Reading a nanobody interface on a RusA endodeoxyribonuclease

The binder covers a stretch of beta sheet, the side of a neighboring helix and several loops on its target, a RusA family crossover junction endodeoxyribonuclease from Erysipelotrichaceae. The structures and binding effects described here are a model's predictions, and none has been measured.

Target sequence: MIPPTTTAQQKKVNFKTKTIYTNSSAVDARNKYRAHLAAHVPNKPIDGPITLSIIWGFPAGKHKNGEPCTNKPDLDNANKMLQDVMQELGFFKDDKNIVQLNLCKIWTWHPGVMIEIKKVGEE

Starting nanobody: EVQLVESGGGLVQPGGSLRLSCAASGRTSSIFAMAWFRQAPGQEREFVAGILWDSGYTLYADSVRGRFTNSRDNSKNTLYLQMNSLRAEDTAVYYCAASTSGIVLFRTPTSNFDYWGQGTLVTVSS

Modelled complex:
Amino acid sequence: MIPPTTTAQQKKVNFKTKTIYTNSSAVDARNKYRAHLAAHVPNKPIDGPITLSIIWGFPAGKHKNGEPCTNKPDLDNANKMLQDVMQELGFFKDDKNIVQLNLCKIWTWHPGVMIEIKKVGEE
Amino acid sequence: EVQLVESGGGLVQPGGSLRLSCAASGRTSSIFAMAWFRQAPGQEREFVAGILWDSGYTLYADSVRGRFTNSRDNSKNTLYLQMNSLRAEDTAVYYCAASTSGIVLFRTPTSNFDYWGQGTLVTVSS
């Protein structure tokens, strides 16, 4: 899948109603993550300290395969959306238990997302 | 419709080495990631090593880090596992797995590999 470039930081204000809303592209991005992840939720959320590692692979176009990606989205914003979806679905019990976070985005010939959820102290 | 065939298992002494191969065939252009898992008798299947197919990015279980090397040959659609300094606890059936999903999770219990080989037995015994 091509990873979404829309993030949770793309909230907007309706000035006529003075309400805050998430734009439709951010809703679509969350739903894309849900569709790819829902079937893989564990029977019990992973509990205790974890290391979370994520690599986003964006379509390389003219870039070299594996080259660091410097385009939007920002890594912290992309992680906020994906991490929130994973917690909502029940992959891990509480995001405060994430004691190490490793994020990377690259250009790739085969776009997608790599996720590693590792309990601390397990071999 | 990806087919995976493991080879290279066998009997080896502690401290010895083996090299496993996994040949992929069928719709191999759809492969996003590959991995090795293993299962000892009476145990759950556990993650050993993984690789993002295009970038070559690799990751390892802590129990094998520094002893096992995961690699691939894209021209042959073959995944390799070089196993060095083998121990009795490495005895297991080793499975090759492939994901064609746009999101891959490597580690149990969340792993989401779509295609599996039949396995190759590795026995480490004095």
């Amino acid at each position: 899948m091509i990873p979404p470039t829309t993030t949770a930081q793309q909230k907007k204000v309706n000035f006529k109603t003075k309400t805050i809303y998430t734009n439709s592209s951010a809703v679509d991005a969350r739903n894309k993550y849900r569709a790819h992840l829902a079937a893989h939720v564990p029977n019990k959320p992973i509990d205790g300290p974890i290391t979370l590692s994520i690599i986003w692979g964006f379509p390389a176009g003219k870039h070299k395969n594996g080259e660091p990606c410097t385009n939007k989205p920002d890594l912290d914003n992309a992680n906020k959306m994906l991490q929130d979806v994973m917690q909502e679905l029940g992959f891990f019990k509480d995001d405060k238990n994430i004691v190490q976070l490793n994020l990377c985005k690259i250009w790739t010939w085969h776009p997608g997302v790599m996720i590693e959820i590792k309990k601390v102290g397990e071999e | 419709e990806v087919q995976l065939v493991e080879s290279g298992g066998g009997l080896v002494q502690p401290g010895g080495s083996l090299r496993l191969s996994c040949a992929a065939s069928g719709r191999t252009s759809s492969i996003f990631a590959m991995a090795w898992f293993r299962q000892a008798p009476g145990q759950e299947r556990e993650f050993v090593a993984g690789i993002l197919w295009d970038s070559g990015y690799t990751l390892y279980a802590d129990s094998v880090r520094g002893r096992f090397t995961n690699s691939r040959d894209n021209s042959k659609n073959t995944l390799y596992l070089q196993m060095n300094s083998l121990r009795a606890e490495d005895t297991a059936v080793y499975y090759c797995a492939a994901s064609t999903s746009g999101i891959v999770l490597f580690r149990t219990p969340t792993s989401n590999f779509d295609y599996w080989g039949q396995g190759t037995l590795v026995t480490v015994s004095s």

Numbering runs sequentially along each chain, not by an antibody scheme. Mutations are always in the binder, and each trial is made from, and compared with, the running best, initially the starting nanobody.

1. What does Y57W+L105Y do? Y57 in CDR2 rests on target I55 and M114, and L105 in CDR3 on target F91 and I115. Prediction: the variant is expected to be a much weaker binder, with no reliable pose. Both side chains grow, so either may crowd a hydrophobic contact.

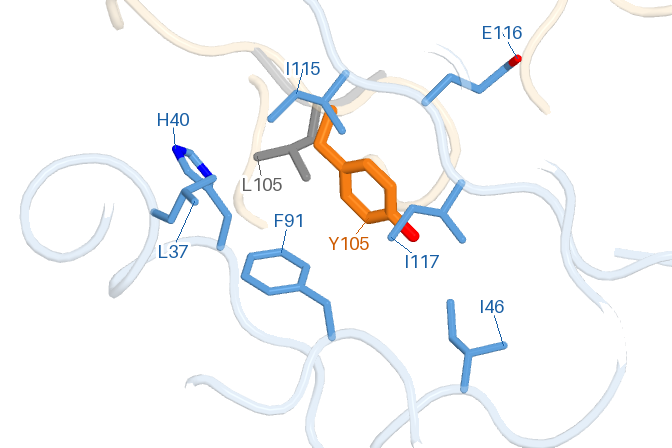
L105Y near target F91 and I115, with the old side chain gray, the new one orange and target residues blue. These views use one predicted model apiece and draw its polar contacts as dashes; the description keeps to bonds found in a majority of the models.

2. How does D54L+I103H fare? D54 in CDR2 hydrogen-bonds to target N65 and H110 and touches W109; I103 in CDR3 nestles among target M1, Y33, H36, L37, V113 and I115. Prediction: it underperforms badly in silico, and no dependable complex emerges. Leucine cannot make side-chain hydrogen bonds, while histidine brings polarity to a largely hydrophobic pocket; either could be responsible.

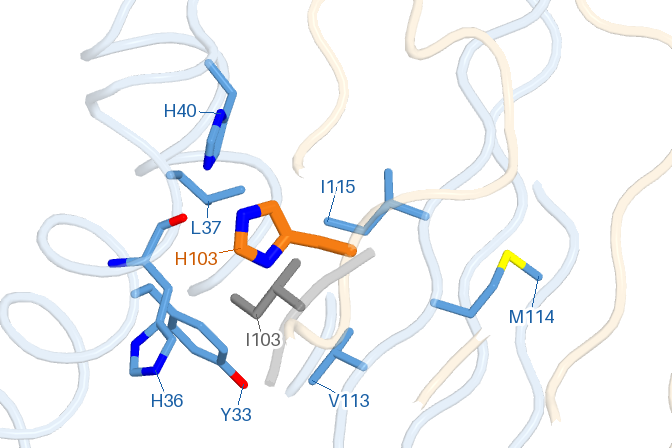
I103H, laid onto the earlier design's pose, with target Y33, H36, L37 and V113.

3. What follows from I31K+L59N? The backbone of I31 in CDR1 hydrogen-bonds to target H110, and L59 in CDR2 lies against target E116. Prediction: binding is greatly reduced and the pose becomes uncertain. Both mutations give up hydrophobic side chains, which may support the loops or the interface.

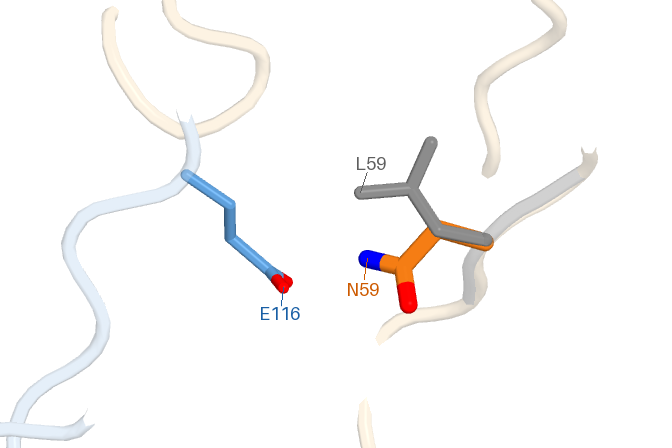
L59N, laid onto the earlier design's pose, beside target E116.

4. What about S30T+F106L? S30 in CDR1 grazes target H110; F106 in CDR3 lies on target M114 and pairs its backbone with I115. Prediction: the variant binds more tightly and becomes the running best, carrying both mutations forward. T30 makes no lasting contact, and L106 keeps the phenylalanine's partners. Binder Y57, L59 and R107 gain contacts with target C104, I55 and the E123 backbone, respectively, while binder D62 leaves E123. The smaller leucine may let its neighbors settle, though its effect is not isolated.

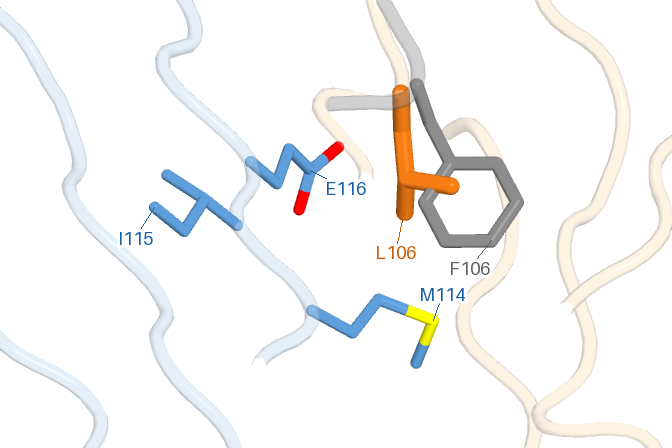
F106L with target M114, I115 and E116.

5. What is the effect of L59F+I103V? L59 now touches target I55 and M114, while I103 occupies the pocket between the target's helix and strand. Prediction: the calculation strongly disfavors the pair. F59 keeps the same partners, but V103 reaches only target M1 and H36. An underfilled pocket is a plausible cause, although the bulkier F59 may contribute.

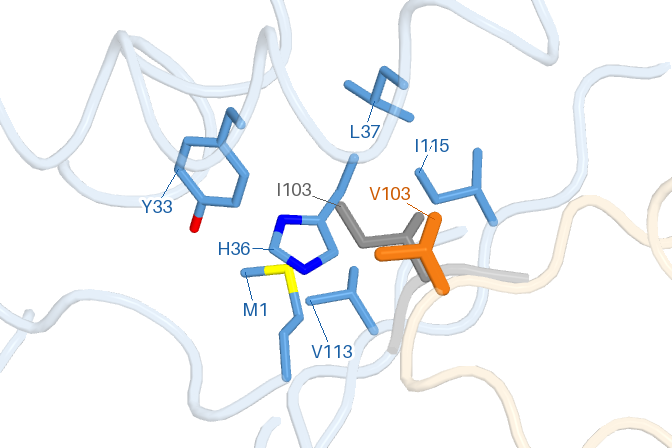
I103V among target M1, Y33, H36, L37, V113 and I115.

6. How does T30S+N112S compare? T30 has no stable target partner, and N112 in CDR3 leans on target H40. Prediction: binding is essentially unchanged, so the running best stays. Binder S112 and S111 hydrogen-bond to H40, but binder I103 loses target M1 and Y33, and binder T110 loses target P42. Gains and losses may cancel.

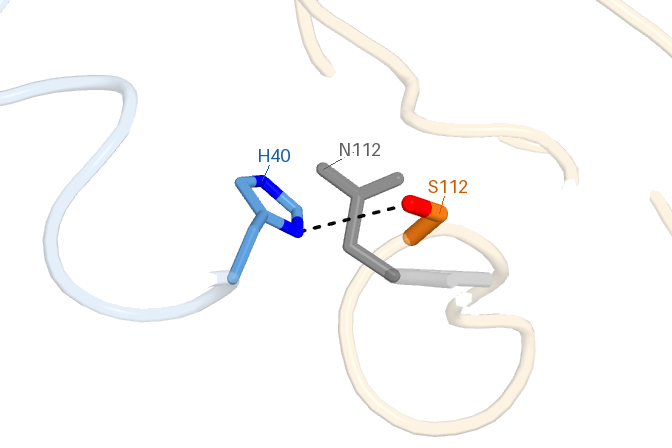
N112S beside target H40.

7. What happens with R107G+F113A? R107 in CDR3 forms a salt bridge with target E116, lies close to the like-charged K118 and hydrogen-bonds to the E123 backbone; binder F113 has no steady contact. Prediction: this is expected to be a far weaker binder. G107 merely brushes target I117, and A113 stays off the target. Losing the salt bridge probably matters, but F113 may also brace the loop from within.

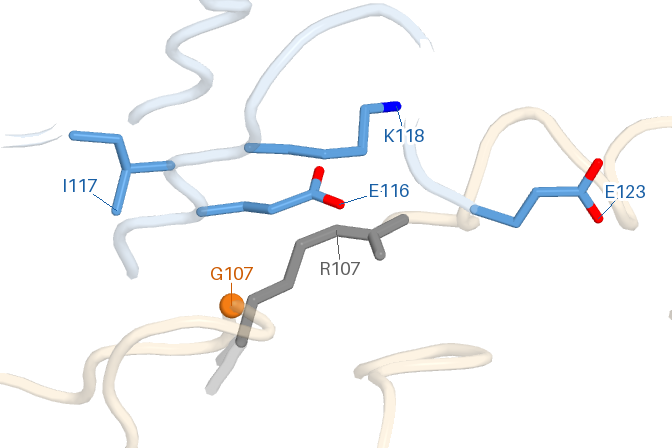
R107G with target E116, I117, K118 and E123.

8. What does S55G+G102H bring? Binder S55 in CDR2 skims target N65, G66, I106 and T108; G102 in CDR3 pairs its backbone with target V113. Prediction: it underperforms by a wide margin in silico. G55 no longer reaches T108, while H102 keeps the pairing and adds target M1, H110 and P111. The contacts do not explain the drop; strain from replacing one glycine, or flexibility from adding another, might.

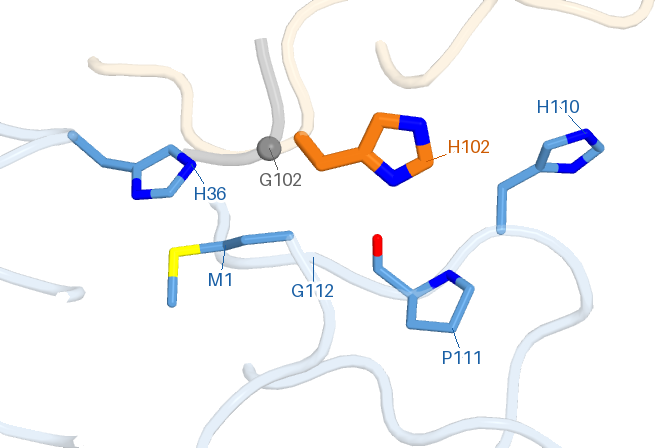
G102H near target M1, H110 and P111.

9. Where does I51W+S55L lead? Both sit in CDR2, I51 just reaching target M114 and S55 lightly touching the patch around target N65. Prediction: the variant binds much more weakly. W51 makes no steady contact, and L55 presses on target N65 and I106. Binder Y57, L59 and R107 lose the contacts gained in trial 4, suggesting that added bulk shifts the binder.

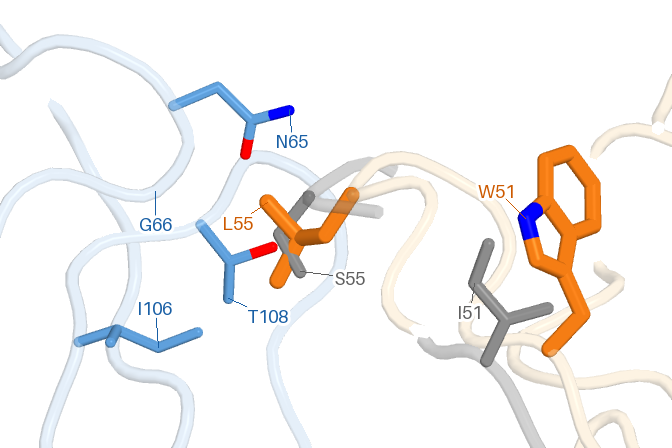
S55L and I51W with target N65, G66, I106 and T108.

10. What comes of Y57F+I103P? Y57 now covers target I55, C104 and I106, and I103 sits in its pocket. Prediction: the calculation heavily disfavors the variant and cannot place it reliably. Proline would fill the pocket poorly and constrain a backbone whose neighbors pair with the target. The cost of removing the tyrosine hydroxyl cannot be separated out.

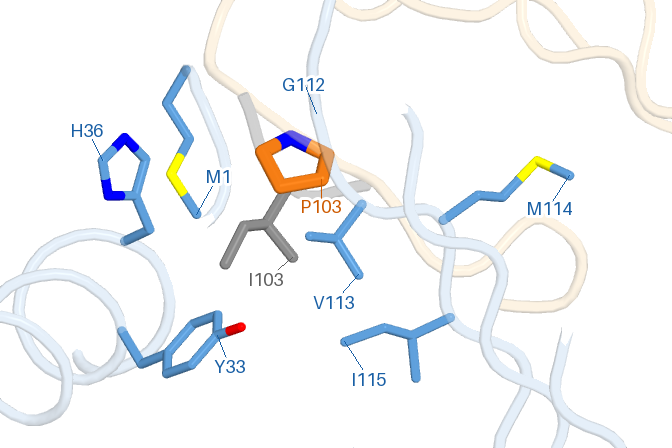
I103P, laid onto the earlier design's pose, with target Y33, H36, V113 and I115.

11. How does I51W+V104W perform? I51 is marginal to the interface, whereas V104 in CDR3 touches target M114 and makes backbone hydrogen bonds with V113 and I115. Prediction: binding falls sharply, with no trustworthy pose. Since a pose survives I51W in trial 9, suspicion falls on W104, which may be too large to let the strands pair.

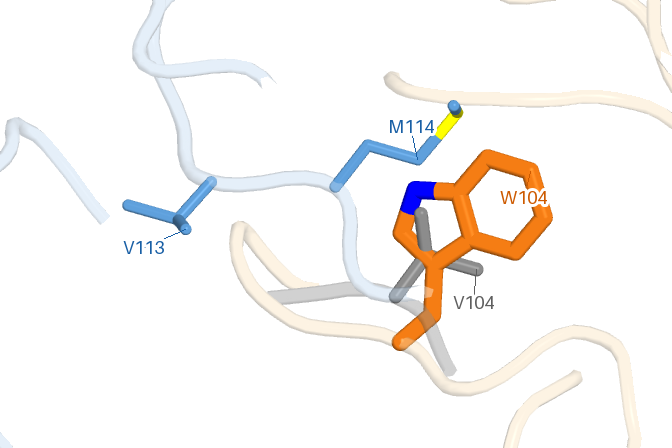
V104W beside target V113 and M114.

12. What does L52F+I103H change? L52 in CDR2 rests on target M114, and I103 contacts both helix and strand. Prediction: a far weaker binder is expected, its placement unresolved. This echoes trial 2 with a different companion mutation, strengthening the inference that histidine suits the pocket poorly.

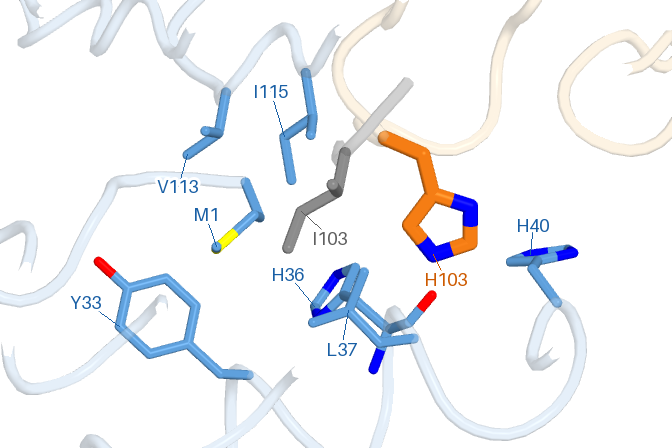
I103H, laid onto the earlier design's pose, among target M1, Y33, H36 and L37.

13. And L52F+G102S? L52 contacts target M114, and G102 meets target V113 through its backbone. Prediction: the pair underperforms severely in silico, though it has a defined pose. F52 spreads over target I55, G57, I106, G112 and M114; S102 keeps the pairing and hydrogen-bonds to the target M1 backbone; binder I103 loses target Y33. The extra contacts may reflect crowding, with either mutation nudging CDR3 out of place.

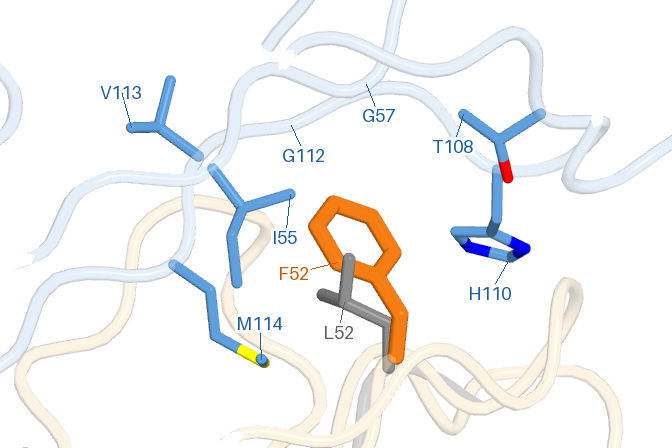
L52F with target I55, G57, G112 and M114.

14. What results from L52N+S55T? L52 makes a hydrophobic contact with target M114, and S55 lies at the edge of the target's N65 loop. Prediction: binding is much reduced, and no convincing pose is found. Asparagine is a poor hydrophobic partner for methionine, and threonine adds a branch where room may be scarce.

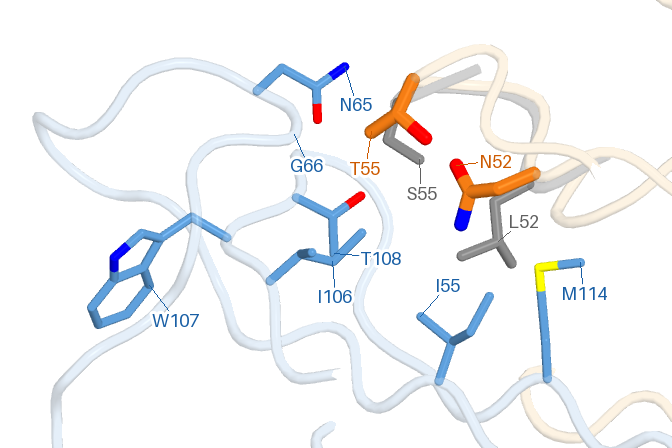
S55T and L52N near target N65, I106, T108 and M114.

15. What is expected of T30S+S55A? T30 has no regular target contact, and S55 skims target N65, G66, I106 and T108. Prediction: the calculation favors this variant, which becomes the running best with both mutations. S30 stays clear of the target, A55 keeps the same light contacts, and binder D62 regains target E123. Because T30S also appears in the neutral trial 6, alanine is the likelier contributor, perhaps being small without glycine's flexibility; the contacts alone say little.

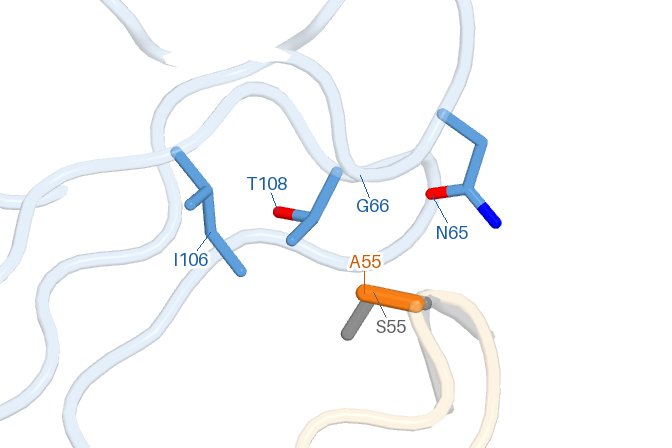
S55A with target N65, G66, I106 and T108.

16. How does I103Y+N112L turn out? I103 fills its pocket, and N112 now hydrogen-bonds to target H40 as well as touching it. Prediction: the variant binds far more weakly. Y103 keeps most partners but loses target I115, L112 touches H40 without the hydrogen bond, and binder L59 leaves target I55 and M114. An oversized ring may lever the binder away, and the lost bond could add to the cost.

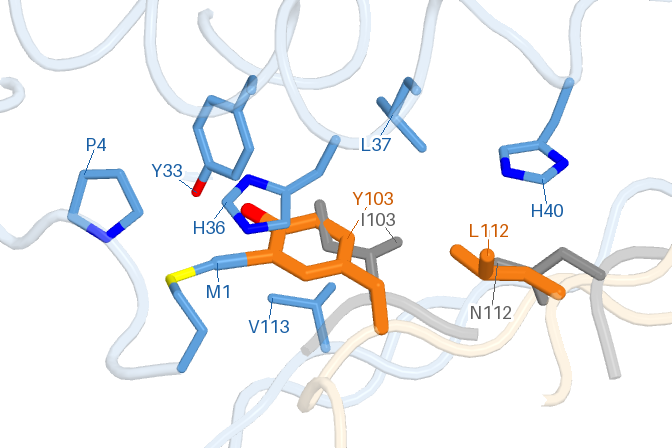
I103Y and N112L with target Y33, H36, L37 and H40.

17. What does L105T+P109D do? In CDR3, L105 sits against target H40, F91 and I115, and P109 against target P42. Prediction: it is strongly disfavored by the calculation. T105 loses H40, D109 moves from P42 to H40, and binder I103 and T110 lose target Y33 and P42, respectively. Less hydrophobic surface and the loss of proline's rigidity may both unsettle the loop.

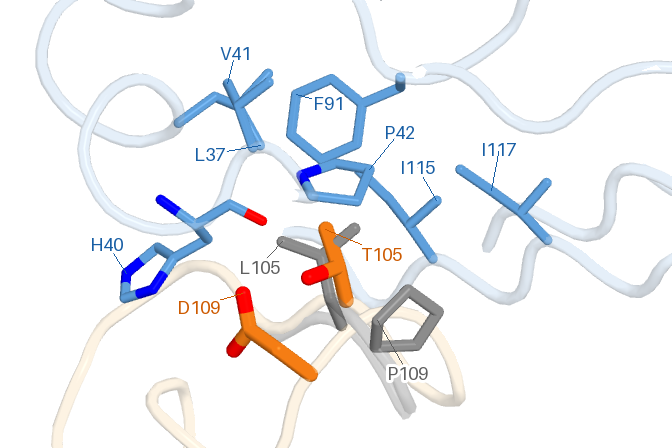
L105T and P109D near target H40, P42, F91 and I115.

18. How does F32Q+L106V fare? F32 in CDR1 covers target H110, P111, G112 and V113; L106 touches target M114 and pairs with the I115 backbone. Prediction: a much weaker binder is expected, with no credible pose. Glutamine gives up a flat hydrophobic face, and valine may lack the reach of leucine or phenylalanine.

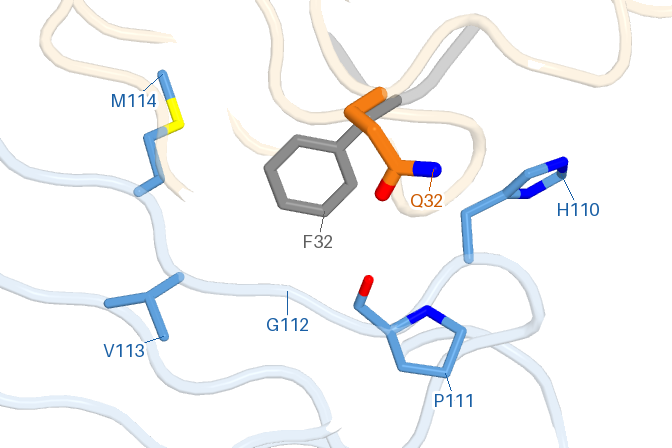
F32Q with target H110, P111, G112 and V113.

The overall best is the design from trial 15. With position 30 back to serine, it differs from the start only by S55A+F106L, yet it is predicted to bind far more tightly, with a confidently modelled interface.

Final nanobody: EVQLVESGGGLVQPGGSLRLSCAASGRTSSIFAMAWFRQAPGQEREFVAGILWDAGYTLYADSVRGRFTNSRDNSKNTLYLQMNSLRAEDTAVYYCAASTSGIVLLRTPTSNFDYWGQGTLVTVSS

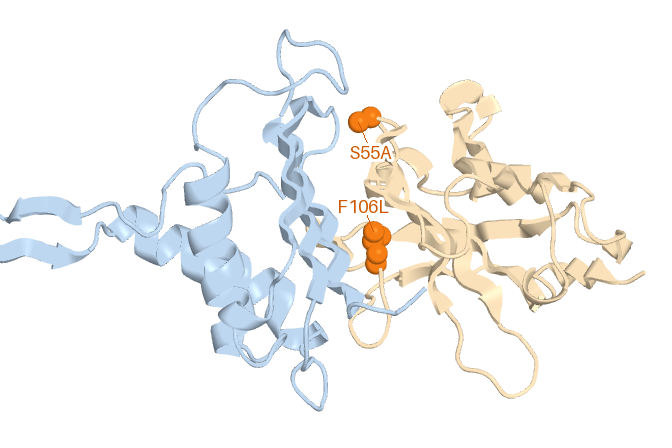
The final complex, with the target pale blue, the binder pale orange and side chains that differ from the start as orange spheres.

What does this target want from a binder? Mutations come in pairs, so preferences at single positions are inferences. The predictions favor a CDR3 that pairs with the target's V113 to I115 strand through binder G102, V104 and L106. They favor isoleucine at binder 103, in the pocket by target Y33, H36 and L37, and leucine at 105, against target F91 and I115. Around target M114 and I55, they favor medium aliphatic side chains at binder 52, 59, 104 and 106, with tyrosine at 57. Binder F32 and P109 cover the target loops at P111 and P42, and alanine suits binder 55.

At the rim, the favored design keeps polar partners: binder D54 for target H110, R107 for target E116, D62 for target K118 and a hydrogen-bonding residue at 112 for target H40. The predictions argue against changing the size or polarity of I103, adding bulky rings to the hydrophobic contacts or making them polar, giving position 102 a side chain, and stripping away R107.